Researcher: The target is a DUF2478 domain-containing protein from Thermoplasmata.

Target sequence: MDGCDCRHMKVIITGGKNTGKSTFLYELCQNCQCSGVICLPVFENGVKIGSDAINLRNGKKKIFARVKNKANFEGIETNEYIISREGMKHAIEAIEEGIGENLLVIDEIGHIEMKNDGYYEVIKKAMQQENMIVVVRKSILNDFLKKFPEKYFILEMNGIA

Starting minibinder: MIRIRGENLEIIIRLEDGKIYVTITITDKDGRGRIEEYYEDFPFNDEKDIRKVALKYLLELFQ

Computed backbone of the complex, before any changes:
């Protein structure tokens, strides 16, 4: 069946810190059938202490990242956080299981992936799918486009004026 | 501001004077460089209204 549809699209969501990307993505996923992973911020006493990865297909949640003094697990150290190895595995599995389904969501691609780690390998596999949303840190958008030169719609969130 | 841009389409959603303004620009791919612009506005009561407008246009692109 030739299902060639001009609305087969890859979308990049990008923007600066605290621009509402996670809230927007969560709301999008309430309005359509989504697969893959989103990472929602976790707060303690009003301060962000990390994120949790949610498998969109089944709703399962695991710790993705925590600030160093709250990370009692093994992981990948970044400037501010330690990314849980189990959390990363959970996120990668959510993406992999979601390939070939309705709308595949991959949240968030950053410096780790530009060093060919984290989500990098599963992203390569996922790029065969036509309908997807990838969340890309603004600071690495150009590097991402060089690594994955596809046709994208780019949704940029630049703060509320 | 929220901007959705593709090869031949740009949607700009911004808040001005307590209203949400949307500008849609469509360029012609036939090589003549023709630009078509459309404008809409929406009431603004809180931040979720901006996200709802952005979601409306994004979902239309997938359909």
């Amino acid at each position: 069946m030739d299902g060639c549809d001009c609305r087969h699209m890859k979308v990049i969501i990008t923007g600066g810190k605290n621009t509402g990307k996670s809230t927007f993505l969560y709301e999008l996923c309430q309005n359509c059938q989504c697969s893959g992973v989103i990472c929602l911020p976790v707060f303690e006493n009003g301060v962000k202490i990390g994120s949790d990865a949610i498998n969109l297909r089944n709703g399962k949640k695991k710790i993705f990242a925590r600030v160093k003094n709250k990370a009692n697990f093994e992981g990948i150290e970044t400037n501010e956080y330690i990314i849980s190895r189990e959390g990363m595995k959970h996120a990668i599995e959510a993406i992999e299981e979601g390939i070939g389904e309705n709308l595949l969501v991959i949240d968030e691609i950053g410096h780790i992936e530009m060093k060919n780690d984290g989500y990098y390998e599963v992203i390569k596999k996922a790029m065969q799918q036509e309908n997807m949303i990838v969340v890309v840190r603004k600071s690495i958008l150009n590097d991402f486009l060089k690594k994955f030169p596809e046709k994208y719609f780019i949704l940029e969130m630049n703060g509320i004026a | 501001m929220i901007r959705i841009r593709g090869e031949n389409l740009e949607i700009i959603i911004r808040l001005e004077d307590g209203k949400i303004y949307v500008t849609i620009t469509i360029t012609d791919k036939d090589g003549r460089g023709r630009i078509e612009e459309y404008y809409e506005d929406f009431p603004f009561n809180d931040e979720k209204d901006i996200r709802k407008v952005a979601l409306k246009y994004l979902l239309e692109l997938f359909q």

Modeller: All structures and binding outcomes here are computed, not measured, and may be mistaken.

Researcher: What does the first step, R3N/I4Y/L55M in the binder, do?

Modeller: It is predicted to bind far worse, with no reliable pose. In the starting design, our reference, Arg3 forms a backbone hydrogen bond and a salt bridge with target Glu156, Ile4 touches target Leu155, and helix residue Leu55 rests on target Phe24, Glu27 and Leu28. Lost charge or altered packing could be responsible.

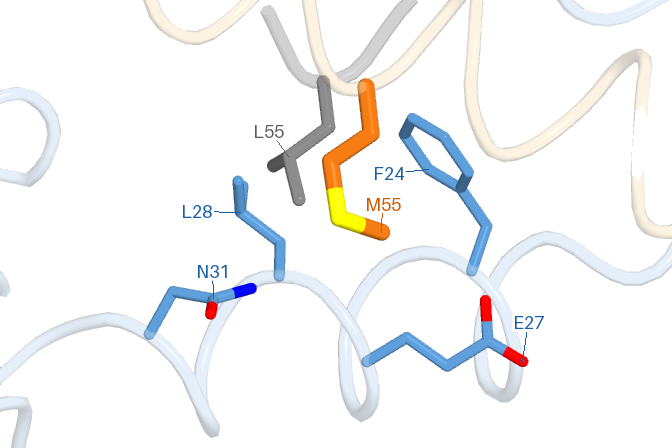
L55M beside target Phe24, Glu27, Leu28 and Asn31, with the old side chain gray, the new one orange and target residues blue. In every panel, a dashed line is a polar contact in that particular model; the text counts only contacts that most of the models share.

Researcher: And R5Y/F44D/F62M?

Modeller: The modelled interaction gets stronger, making this the reference. Tyr5 keeps the backbone bond and packing with target Ile154 and also reaches Glu156. Met62 retains target Met9 and Leu103, gives up Val11 and Ile133, and adds a backbone bond to Arg7. Position 44 has no steady contact either way. Methionine's flexibility may help, but no substitution can be credited alone.

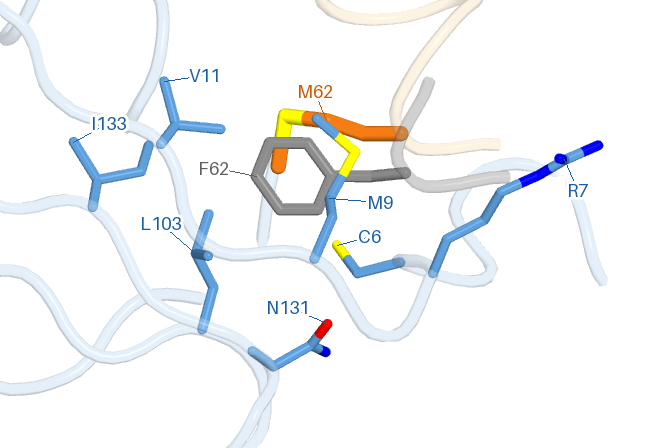
F62M among target Arg7, Met9, Val11, Leu103 and Ile133.

Researcher: What about L55I/L59W in the helix?

Modeller: Predicted affinity is lower. Ile55 keeps leucine's partners, while Trp59 trades target Asn31 for Cys32. The bulky ring may fit poorly, or the branched isoleucine may suit the helix less well.

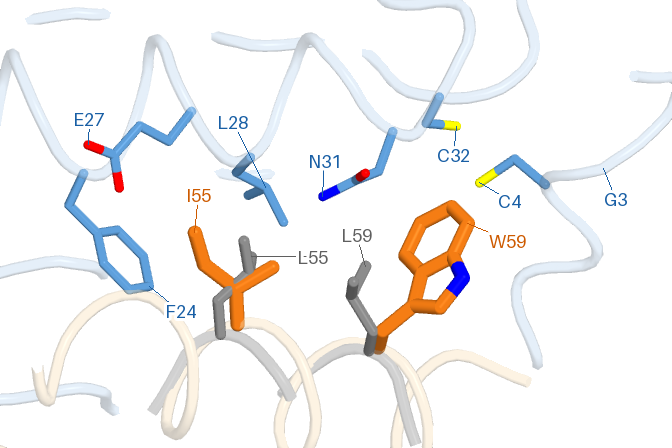
L55I/L59W near target Phe24, Glu27, Leu28, Asn31 and Cys32.

Researcher: How does G6S/L55K/L61Q fare?

Modeller: It ranks worse. Ser6 gains packing against target Phe153 and Lys55 hydrogen-bonds to target Asn31, but Gln61 loses target Met9, and binder Glu7 loses its salt bridge to Lys151. Polar groups on a greasy surface probably cost more than the new bond repays.

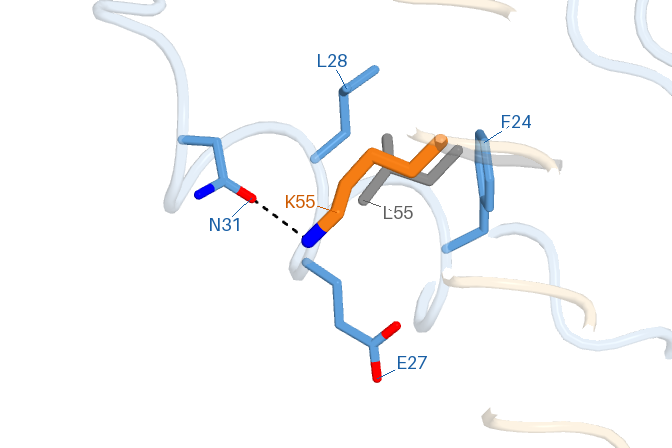
L55K with target Phe24, Glu27, Leu28 and Asn31.

Researcher: Suppose we take I2K/L55E/L59D.

Modeller: Predicted affinity falls sharply, and the pose is uncertain. Ile2 normally lies against target Leu155 and Met157, and Leu59 against Asn31. These substitutions put charges in place of hydrophobic side chains, and Glu55 might also repel target Glu27.

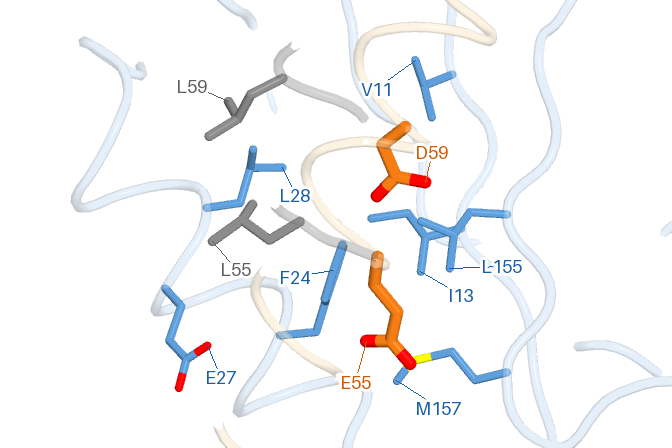
L55E/L59D overlaid on the reference pose, near target Phe24, Glu27 and Leu28.

Researcher: What happens with R3K/M62Y?

Modeller: The modelled interaction gets weaker. Lys3 keeps the backbone bond to target Glu156 but not the salt bridge, so positive charge alone may be insufficient. Tyr62 holds on to target Met9 while losing Leu103 and the bond to Arg7.

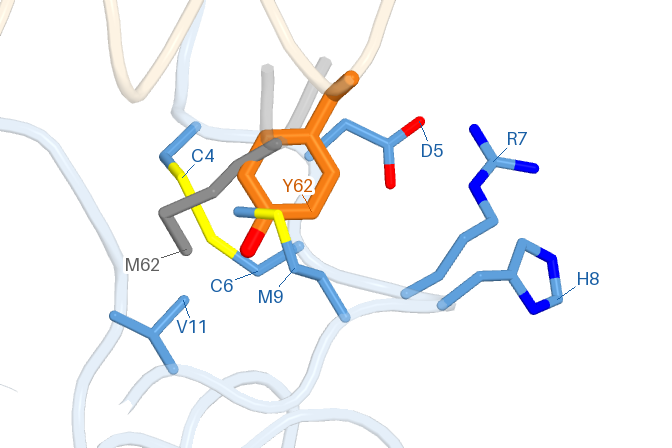
M62Y near target Arg7, Met9 and Val11.

Researcher: And Y5W/L58R/L61A?

Modeller: That ranks far worse, without a dependable pose. Leu58 sits among target Val11, Phe24 and Leu155, where arginine would probably bury a charge. Alanine also shortens the side chain covering target Met9 and Phe153, and the effect of Trp5 cannot be separated.

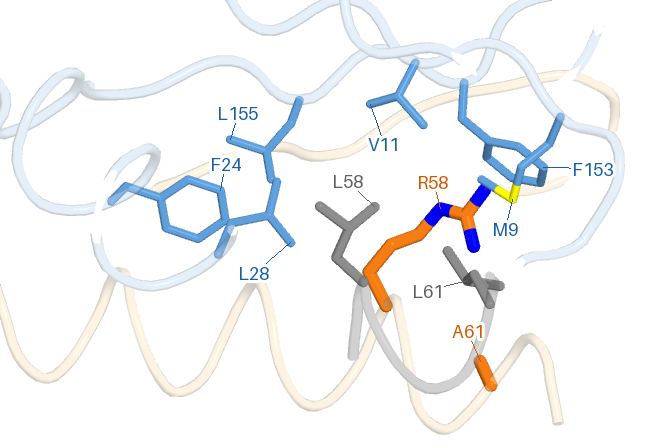
L58R/L61A overlaid on the reference pose, with target Met9, Val11, Phe24, Phe153 and Leu155.

Researcher: Next is Y5F/E7Q/N8R.

Modeller: It is predicted to bind much worse, and its placement is unresolved. Phe5 removes only a hydroxyl beside target Ile154, and loop residue Asn8 has no steady partner. Neutralizing Glu7 rules out its salt bridge with target Lys151, which the added arginine might repel.

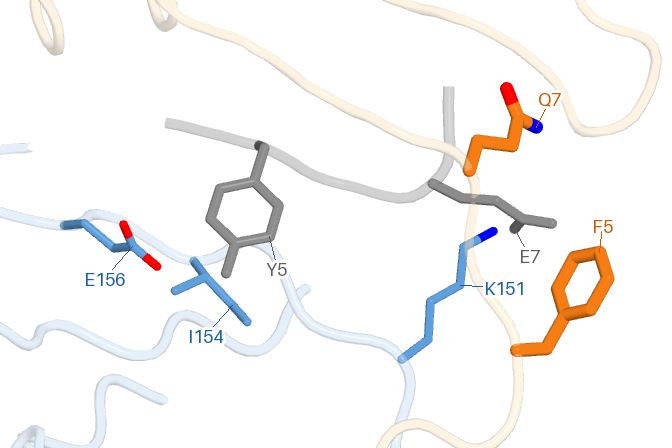
Y5F/E7Q overlaid on the reference pose, beside target Lys151, Ile154 and Glu156.

Researcher: How about E7I/L61A?

Modeller: Predicted affinity is far lower. Ile7 touches target Lys151 but cannot pair with its charge, and Ala61 keeps target Phe153 but no longer reaches Met9. Either loss could matter.

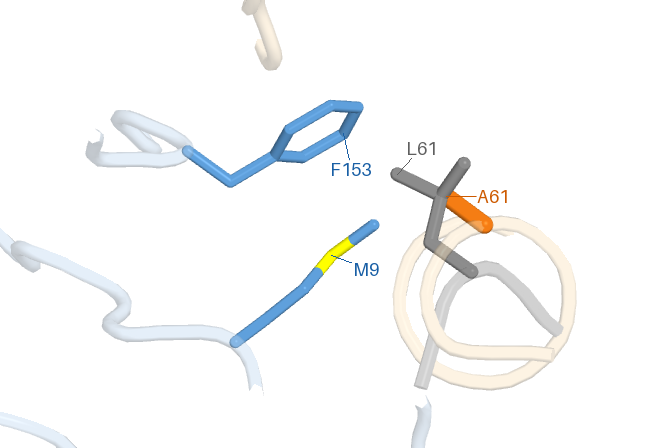
L61A with target Met9 and Phe153.

Researcher: What comes of I4V/L58Y/Q63L?

Modeller: The modelled interaction weakens greatly. Val4 still meets target Leu155, and Leu63 keeps a backbone bond to target Arg7. Tyr58 exchanges target Leu155 for Leu28 and Ile133, while Met62 loses Arg7 and Leu103. The larger ring may displace the end of the helix.

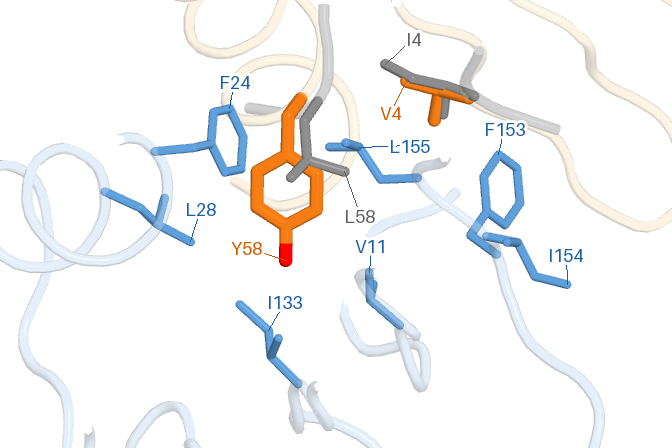
L58Y/I4V among target Val11, Phe24, Leu28, Ile133 and Leu155.

Researcher: And I2Y/L55T/M62Y?

Modeller: This step ranks worse. Tyr2 keeps isoleucine's partners, but the smaller Thr55 loses target Phe24 and Glu27 while gaining Asn31. Tyr62 touches target Met9, Leu103 and Asn131, again without the Arg7 bond. Thinner cover over Phe24 may contribute.

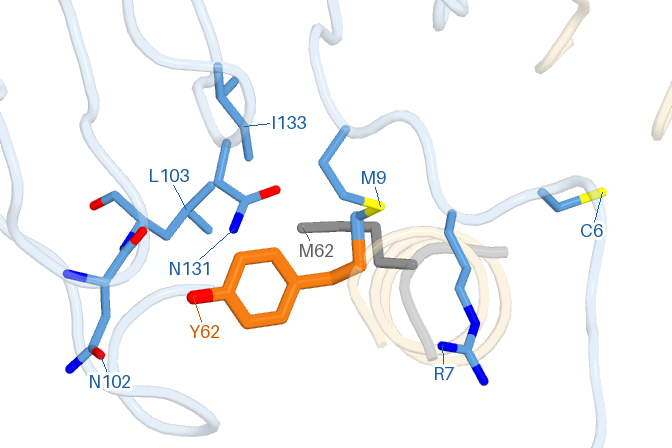
M62Y beside target Arg7, Met9, Leu103 and Asn131.

Researcher: What does Y5D/L61P give?

Modeller: Far lower predicted affinity, and no trustworthy pose. Asp5 would replace a ring lying on target Ile154 with a negative charge near Glu156. Proline at 61 probably disrupts the helix where it meets target Met9 and Phe153.

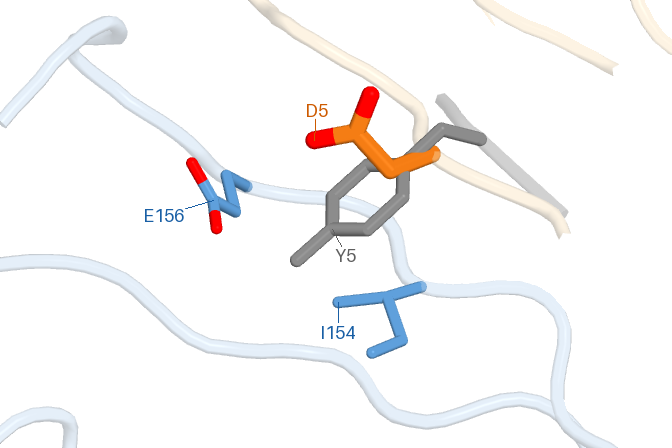
Y5D overlaid on the reference pose, next to target Ile154 and Glu156.

Researcher: Now L55F/L61Y.

Modeller: It is predicted to bind far worse. Phe55 keeps the same target neighbours, but Tyr61 loses Met9 and only grazes Phe153. Binder Leu59 and Met62 also let go of target Asn31 and Arg7, respectively, suggesting that the rings seat the helix less well.

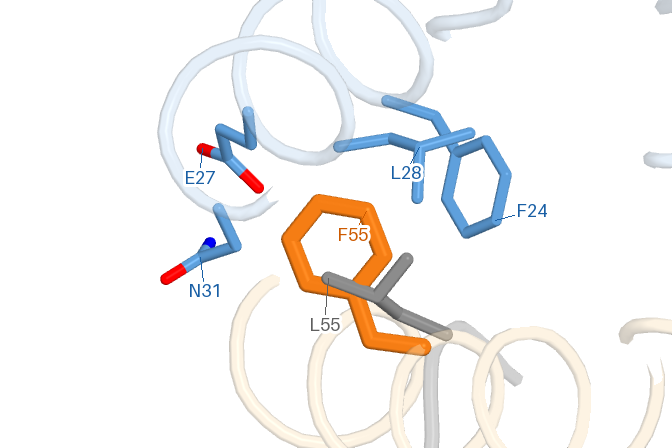
L55F against target Phe24, Glu27, Leu28 and Asn31.

Researcher: How does M1W/G6I/R51K compare?

Modeller: It ranks much worse, with no settled pose. In the reference, Met1 makes a backbone bond to target Asn158, Gly6 skims Tyr152 and Phe153, and Arg51 lies against Gly20, Phe24 and Met157. Isoleucine could strain the loop, or lysine could pack less well, but the cause is unclear.

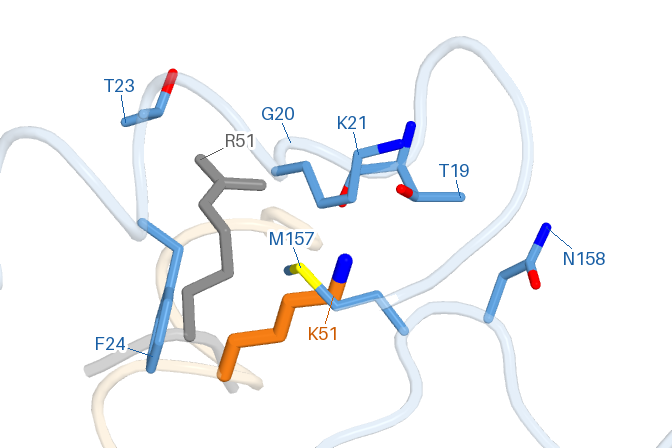
R51K overlaid on the reference pose, near target Gly20, Phe24 and Met157.

Researcher: And G6N/G33K?

Modeller: Predicted affinity is higher, so this becomes the reference. Asn6 rests against target Phe153, which glycine only brushed, while position 33 has no steady contact before or after. Asparagine tolerates many turn shapes that glycine adopts, so it may add packing without strain, though Lys33 could help indirectly.

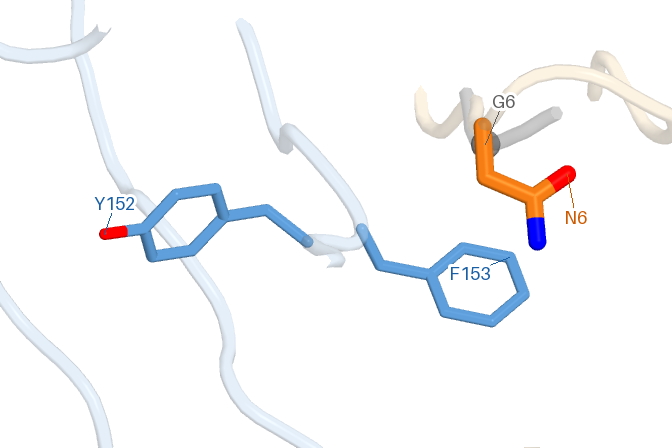
G6N beside target Tyr152 and Phe153.

Researcher: What about Y5F/D49H/K52A?

Modeller: The ranking is essentially unchanged, and the reference stays. Phe5 preserves the backbone bond and packing with target Ile154. Position 49 makes no steady contact, and Ala52 loses only a glancing touch with target Glu27. The tyrosine hydroxyl seems dispensable, which points to the loop substitutions in the earlier Y5F/E7Q/N8R step.

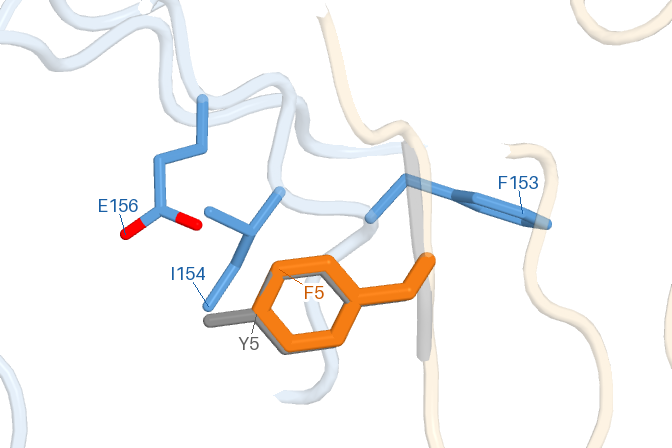
Y5F with target Phe153, Ile154 and Glu156.

Researcher: Then R14Y/T23I/R32N?

Modeller: It is predicted to bind about equally well, so it is not carried forward. None of these binder strand positions contacts the target steadily before or after, which fits the outcome.

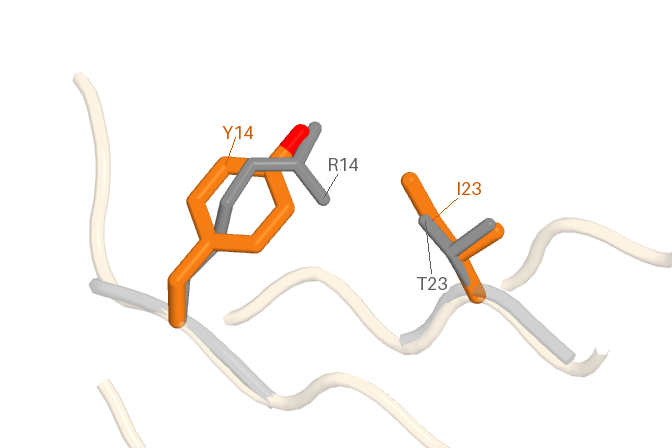
R14Y/T23I, with no target residue close enough to draw.

Researcher: And I2V/A54Q/L61R?

Modeller: The modelled interaction is far weaker, and the pose is unreliable. Val2 offers less surface to target Leu155 and Met157, Gln54 might crowd target Phe24, and Arg61 would bring a charge to the hydrophobic patch at target Met9 and Phe153.

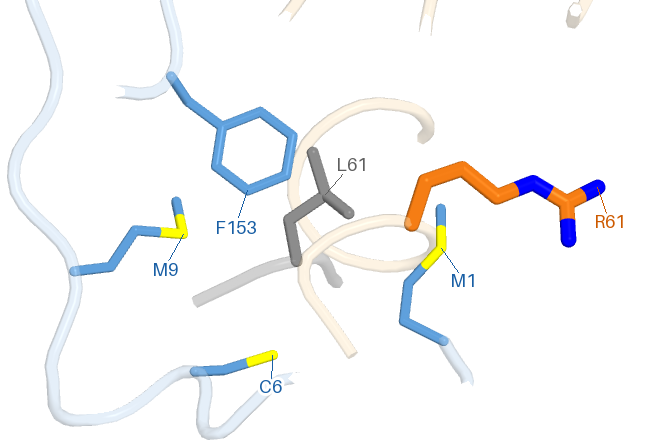
L61R overlaid on the reference pose, near target Met9 and Phe153.

Researcher: Which design ranks best overall?

Modeller: The one carrying R5Y/G6N/G33K/F44D/F62M, which is predicted to bind better than the start, with a confidently modelled interface.

Final minibinder: MIRIYNENLEIIIRLEDGKIYVTITITDKDGRKRIEEYYEDFPDNDEKDIRKVALKYLLELMQ

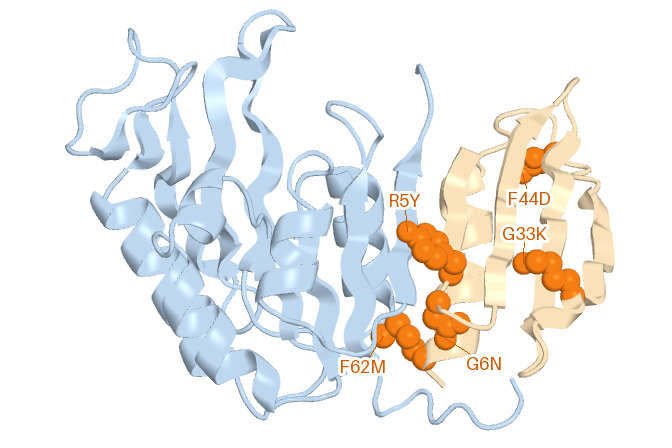
The final complex, with the target pale blue, the binder pale orange and side chains that differ from the start as orange spheres.

Researcher: What does this target want from a binder?

Modeller: The predictions favor an edge strand paired through binder positions 1, 3 and 5 with target Asn158, Glu156 and Ile154. They favor hydrophobic Ile2 and Ile4 against target Leu155, Arg3 for the salt bridge, and tyrosine or phenylalanine at 5. In the following loop, Asn6 joins binder Leu9 against target Phe153. Glu7 looks worth keeping, although its salt bridge is not among the final contacts.

On the helix, they favor Arg51 against target Met157, leucines at 55, 58, 59 and 61, and methionine at 62, covering the largely hydrophobic surface formed by target Met9, Val11, Phe24, Leu28, Leu103 and Phe153. They disfavor charges, polar groups or large rings in place of those leucines, alanine or proline at 61, and tyrosine at 62. Every step combines substitutions, so these preferences for single positions remain inferences.